# Editing a helical minibinder against a pistachio TMV resistance protein N-like

The starting design was a 63-residue minibinder with two helices joined by a loop. Its target was TMV resistance protein N-like from Pistacia vera, possibly one domain of the full protein.

Target sequence: MQTASSSKSPSHRWKYDVFLSFRGEDTRKNFIDHLCTAFNQKGLRVFRDDKELEKGKPISPELNHAIKESRFVIVVFSRQYASSTWCLDELVQIVRCKNIKFFPVFYNGDPSVATKQKGEFEKAFVRHEETFREDTRKVQTWRNALTKVANHSGFDLNDGYVTIISSFFYSGKLSYQMNYENDIHDLIV

Starting design: MSLDELYRRLRIQLIVAFADAISRYRDAPDDDPPEADAELRRALRRAYDNYREGVDRLRRRRR

This is the structural model for those sequences.
Amino acid sequence: MQTASSSKSPSHRWKYDVFLSFRGEDTRKNFIDHLCTAFNQKGLRVFRDDKELEKGKPISPELNHAIKESRFVIVVFSRQYASSTWCLDELVQIVRCKNIKFFPVFYNGDPSVATKQKGEFEKAFVRHEETFREDTRKVQTWRNALTKVANHSGFDLNDGYVTIISSFFYSGKLSYQMNYENDIHDLIV
Amino acid sequence: MSLDELYRRLRIQLIVAFADAISRYRDAPDDDPPEADAELRRALRRAYDNYREGVDRLRRRRR
């Protein structure tokens, strides 16, 4: 029996330690920037997919390569994440990679919104089903990827103000006196 | 110090704890992958729980 070492899989040389999947419009630039800065300060190699530059384009071979060469994927599920077909296409590619550990982060939302396609995600999928009614398999593939990633053992990083407002609203205890602008700005790091 | 700044400090502490946990996982020995996974999960849970506790304390004082 040959001794299996830590290099038993010599192709485990990851180009990136972390791949960040996020919707830039929903996540304040400072939050993602601070996350990247903290990772870089620990010597972690981060791939940051800035989807604003890729709007309307198919997923590139370079993006697929970056996903496959990443040890971890952090998926930031934000309010309008499911409205972005780019994010959904990227998510499908992440799910297809069997060797990657992914961690969902629920940014300003109840995890059930992503896992069960409720609320803002439900509205997004109603629109997708109309826009892509000639390709219902594509829309179902997006739903399946969301359910799989959102049900993975992830962590809820909802901001206290925003999480509290969402929780109180669902429980029927939301006070309308909350200052929405300050609460939203509290999501900035 | 303002309440906004206190919440911001809690978020920064959470981010730093995440980066630290992931860095330790990357550097963990390859001889026990399930234990490395478990330690990562524990570290991320602790970071999140500390954040939640801090937020809850600030909520109680805001009134």

Every structure and outcome here came from computation, and no binding was measured.

The first helix made most of the contacts. Binder Ile15 rested on target Phe31, His34 and Leu35, Ala19 on Ala38 and Phe39, and Ile22 on Phe39, Leu44 and Phe72. Binder Asp20 and Arg26 formed salt bridges with target Lys42 and Asp17, respectively. From the second helix, binder Leu44 touched target Phe103.

Each variant was made from the current lead, initially this design, and compared with it.

## Ile15Lys

Ile15Lys shifted predicted binding unfavorably, and the lead was kept. The isoleucine had nestled against target Phe31, His34 and Leu35, whereas the lysine variant could not be placed reliably. Burying a charge on this largely nonpolar surface was probably costly.

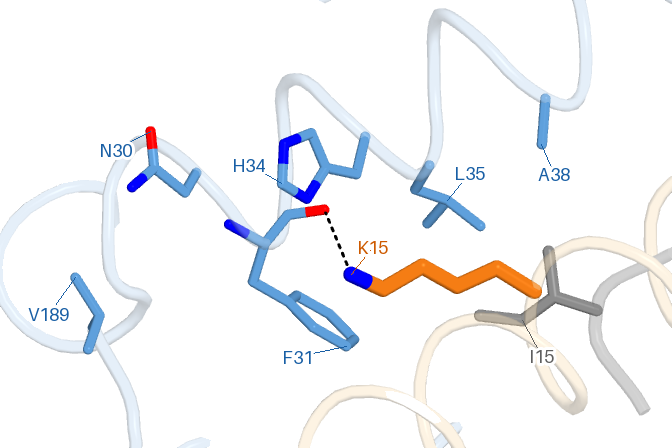
Ile15Lys near target Phe31, His34 and Leu35, with the old side chain gray, the new one orange and target residues blue. The close-ups each come from a single predicted structure, whose polar contacts are dashed; the text goes by what most predictions agree on, which may be fewer bonds.

## Leu44Tyr

The prediction for Leu44Tyr was essentially no change, so it was not retained. The tyrosine kept target Phe103 and added Phe155. However, the binder shifted and Arg26 lost its salt bridge to target Asp17, so gains and losses may have cancelled.

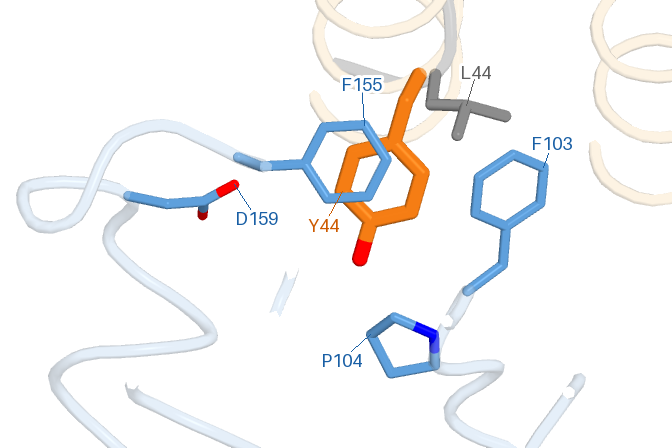
Leu44Tyr near target Phe103 and Phe155, with the old binder laid onto the new pose.

## Ile22Phe

With Ile22Phe in place, the binder was predicted to outperform the current lead, and replaced it. In a shifted pose, the ring kept target Phe39 and Phe72, gave up Leu44, and reached Ile74 and Phe103. A larger aromatic side chain plausibly filled this hydrophobic hollow better.

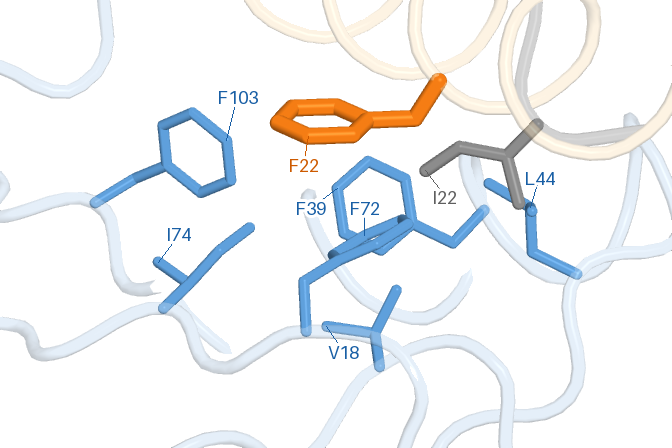
Ile22Phe among target Phe39, Leu44, Phe72, Ile74 and Phe103.

## Ala19Gly and Pro34Ala

Ala19Gly and Pro34Ala together weakened predicted binding and were dropped. Ala19 had sat against target Ala38 and Phe39, while glycine only grazed Phe39, Lys42 and Leu44 as the binder shifted. Binder position 34 had no consistent contact either way. Losing a packed methyl group and loosening the helix were plausible causes, though neither edit was tested alone.

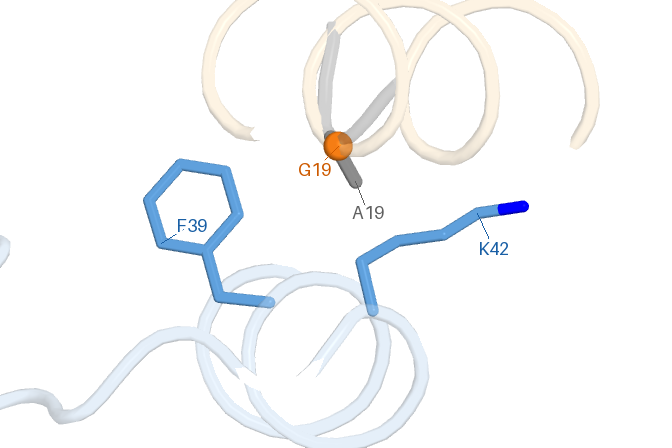
Ala19Gly near target Phe39 and Lys42, with the old binder laid onto the new pose.

## Asp20Pro and Arg26Leu

The prediction for Asp20Pro with Arg26Leu was a large loss, and the lead stood. Asp20 had paired with target Lys42, while Arg26 had paired with Asp17 and hydrogen-bonded to the Gly43 backbone. The variant had no dependable placement. Neither replacement can form a salt bridge, and proline disrupts helices, so either edit could have been responsible.

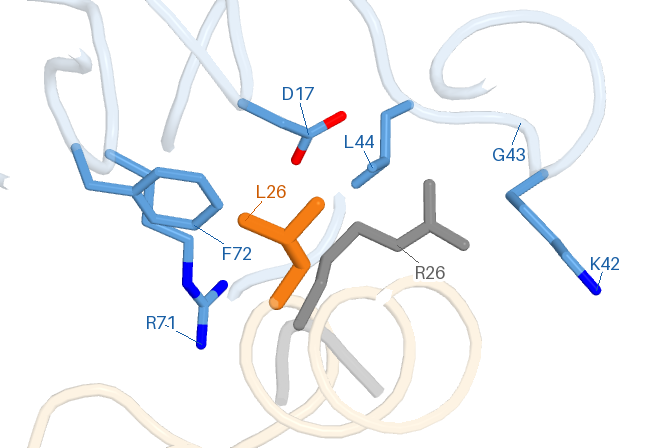
Arg26Leu near target Asp17, Gly43 and Leu44, with the variant laid onto the earlier pose.

## Arg11Tyr

With Arg11Tyr, the binder surpassed the current lead in predicted binding and took its place. The arginine had made no lasting contact. Tyrosine hydrogen-bonded to target His34 and lay against His34, Phe169 and Leu174. The pose shifted, and binder Arg8 gained a salt bridge to target Asp183. A ring with a polar tip apparently suited this mixed surface.

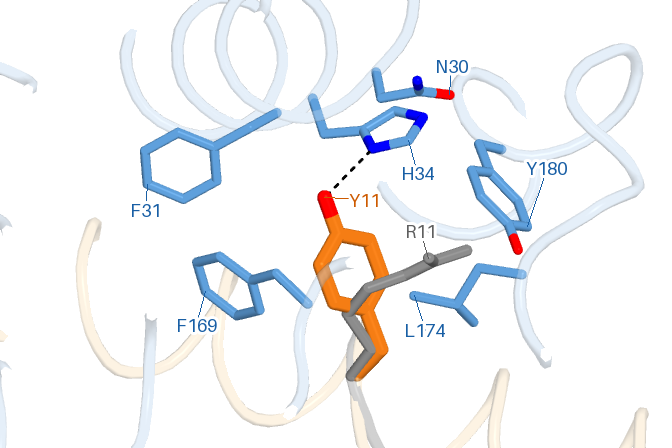
Arg11Tyr near target His34, Phe169 and Leu174, with the old binder laid onto the new pose.

## Asp4Glu

Asp4Glu left predicted binding about where it was and was not kept. Aspartate had brushed target Lys173, and glutamate merely brushed Leu174. Lengthening the acid seemed to offer little where neither side chain engaged the target firmly.

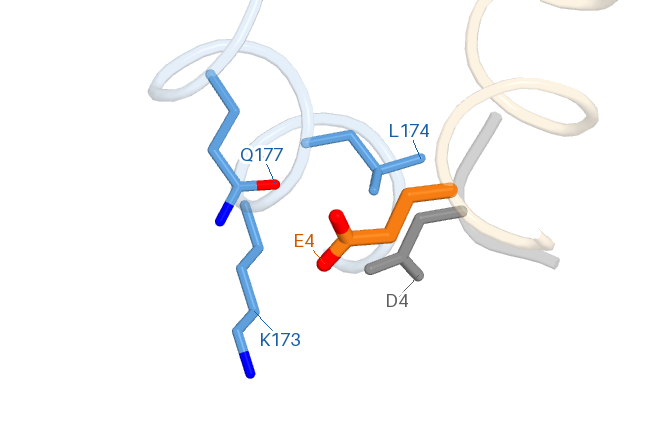
Asp4Glu near target Lys173, Leu174 and Gln177.

## Arg8Ser and Gln13Arg

The computed result for Arg8Ser with Gln13Arg was a loss, so both were discarded. Serine gave up the salt bridge to target Asp183, and Arg13 found no stable partner where glutamine had grazed target Leu187. The missing charge pair may have mattered, but the binder also shifted and the edits were not separated.

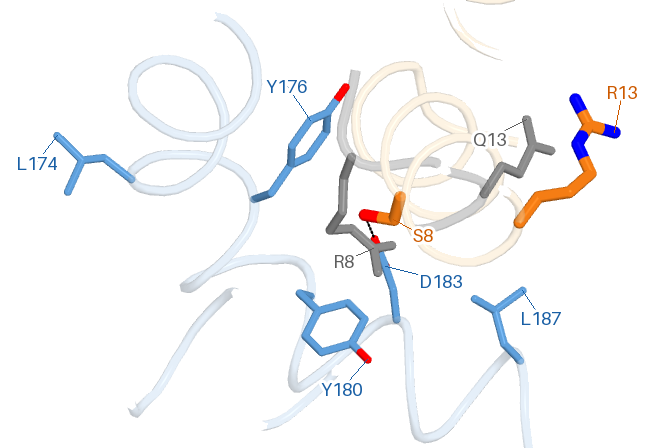
Arg8Ser and Gln13Arg near target Tyr180, Asp183 and Leu187.

## Tyr7Met and Leu14Val

With Tyr7Met and Leu14Val, the binder roughly matched the current lead in the prediction, and the lead stayed. Binder position 7 traded target Lys173 for Phe168, while position 14 went from skimming Ile165 to skimming Ile164. Both remained uncharged and able to pack, which may explain the tolerance.

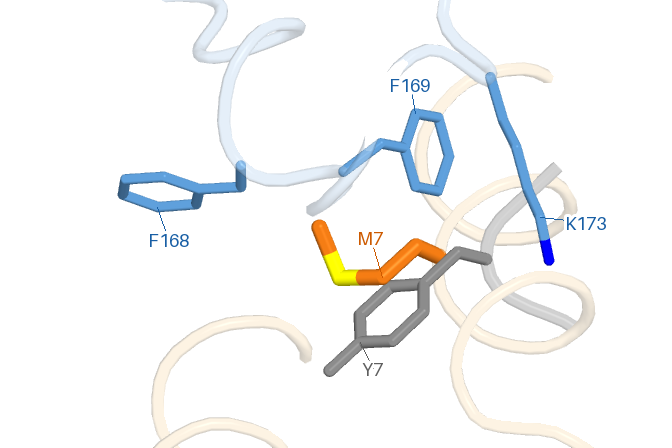
Tyr7Met near target Phe168, Phe169 and Lys173.

## Leu40Pro

Leu40Pro left modelled binding about the same and was not adopted. Leucine had touched target Phe103, whereas proline touched Phe72 in a different pose. These contacts did not explain why a helix-disrupting residue was tolerated.

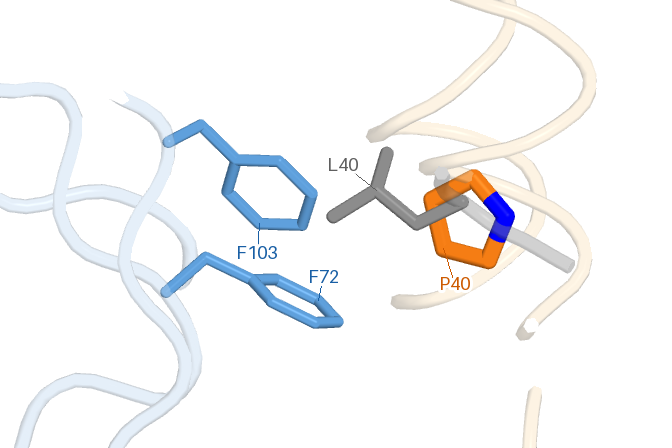
Leu40Pro near target Phe72 and Phe103, with the old binder laid onto the new pose.

## Asp4Ile and Asp37Glu

The prediction for Asp4Ile with Asp37Glu was a gain, and both were carried forward. Where aspartate had brushed target Lys173, Ile4 leaned on Phe168. Glu37 still touched target Lys101 but lacked the earlier salt bridge and Phe155 contact. As the binder shifted, its Tyr7 reached target Tyr161 and its Tyr11 reached Val162. Hydrophobic packing at position 4 could explain the gain, consistent with glutamate's lack of effect there, but neither edit was isolated.

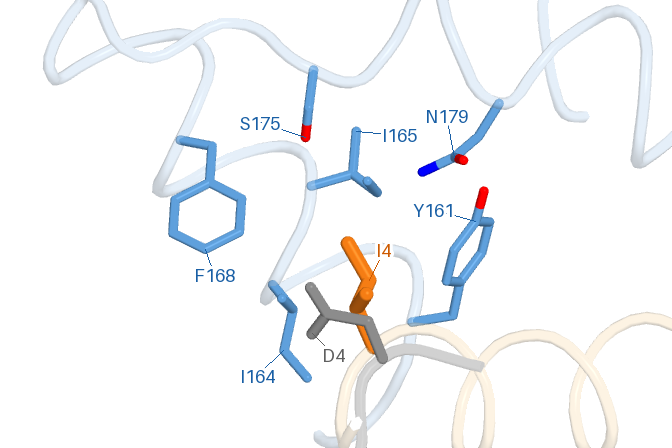
Asp4Ile near target Tyr161, Ile165 and Phe168, with the old binder laid onto the new pose.

## Phe18Ile and Ser23Lys

With Phe18Ile and Ser23Lys, the binder was expected to outperform the current lead, and succeeded it. Phe18 had contacted only target Phe155, while isoleucine also met Leu35 and Phe39. Lys23 lay against target Lys42, as serine had. The smaller, branched residue at position 18 perhaps fitted more snugly, although the credit belonged to the pair.

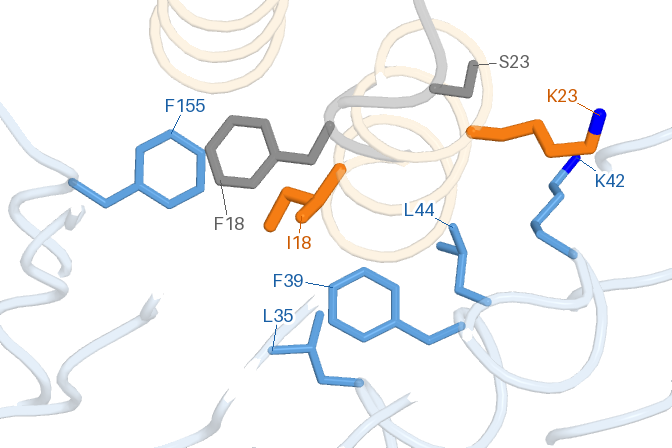
Phe18Ile and Ser23Lys near target Leu35, Phe39, Lys42 and Phe155.

## Ile15Trp and Tyr25Glu

Ile15Trp and Tyr25Glu together shifted predicted binding sharply downward and were rejected. Tryptophan kept target Phe31 and Leu35 but lost His34, and binder Tyr11 lost its hydrogen bonds to target His34 and Ser166. Glu25 still touched target Phe72 but exchanged tyrosine's hydrogen bonds and packing with Arg71 for a salt bridge. Crowding at position 15, losing the ring at 25, or both could have been to blame.

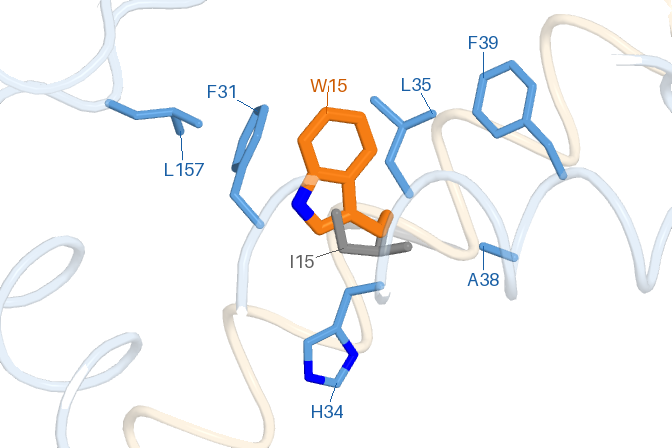
Ile15Trp near target Phe31, His34 and Leu35, with the old binder laid onto the new pose.

## Asp30Tyr and Tyr51Ile

The modelled outcome for Asp30Tyr with Tyr51Ile was a loss, leaving the lead unchanged. In the binder's loop, Tyr30 abandoned a salt bridge with target Arg13 to rest on Lys8, Ser9 and Pro10. On the second helix, Ile51 touched target Ile165 instead of Leu157 and Val162, and the pose shifted. Either exchange may have cost more than it returned.

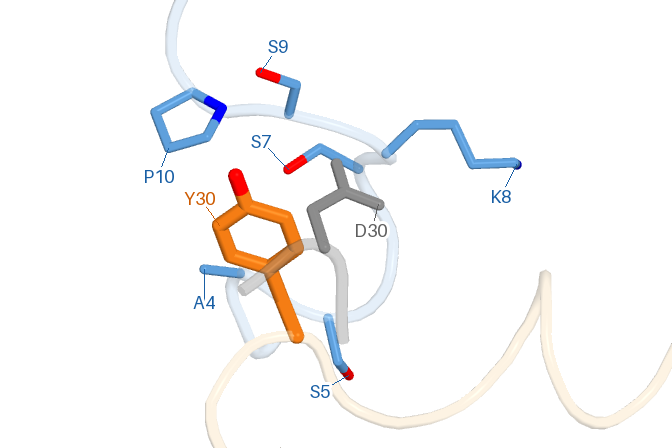
Asp30Tyr near target Lys8, Ser9 and Pro10, with the old binder laid onto the new pose.

## Leu14Lys

With Leu14Lys, the binder was predicted to underperform the current lead, and the edit was dropped. Leucine had rested on target Phe155, while lysine met Leu157. The binder shifted, and its Tyr7 and Tyr11 both lost target Ile165. Since valine had been tolerated in an earlier paired variant, charge or length seemed a likelier problem than losing leucine itself.

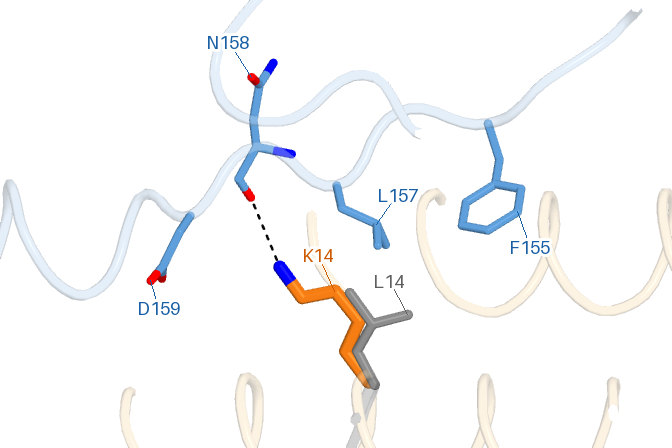
Leu14Lys near target Phe155, Leu157 and Asp159.

## The final design

The best design overall carried Asp4Ile, Arg11Tyr, Phe18Ile, Ile22Phe, Ser23Lys and Asp37Glu. It was predicted to bind far better than the start, with a confidently modelled interface.

Final design: MSLIELYRRLYIQLIVAIADAFKRYRDAPDDDPPEAEAELRRALRRAYDNYREGVDRLRRRRR

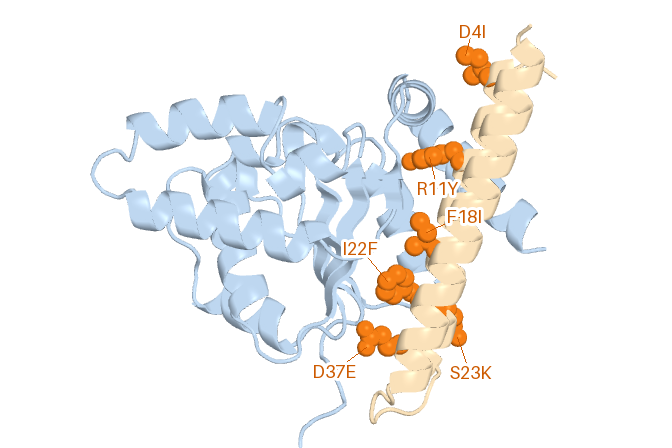
The final complex, with the target pale blue, the binder pale orange and side chains that differ from the start as orange spheres.

## What this target wants from a binder

The predictions favor a largely hydrophobic face along the first helix. The clearest single-edit evidence supports phenylalanine at binder position 22, against target Val18, Phe39, Phe72 and Ile74, and tyrosine at 11, packing on Phe31, Val162 and Ile165 while hydrogen-bonding to His34 and Ser166. Between them, aliphatic residues at 14 and 15 cover target Phe155 and the Phe31, His34 and Leu35 patch. Paired edits also point to isoleucine at 4 and 18 and alanine at 19.

Around this core, the predictions favor keeping binder Asp20 with target Lys42, Tyr25 with Arg71, Arg26 with Asp17 and Gly43, Asp30 with Arg13, and Tyr51 with Leu157 and Val162, though each was changed only alongside another edit. Binder positions 7, 40 and 44 appear more forgiving.

The predictions argue against lysine at binder position 14 or 15. Less directly, they discourage serine at 8, tryptophan at 15, glycine at 19, proline at 20 and removing the peripheral salt bridges.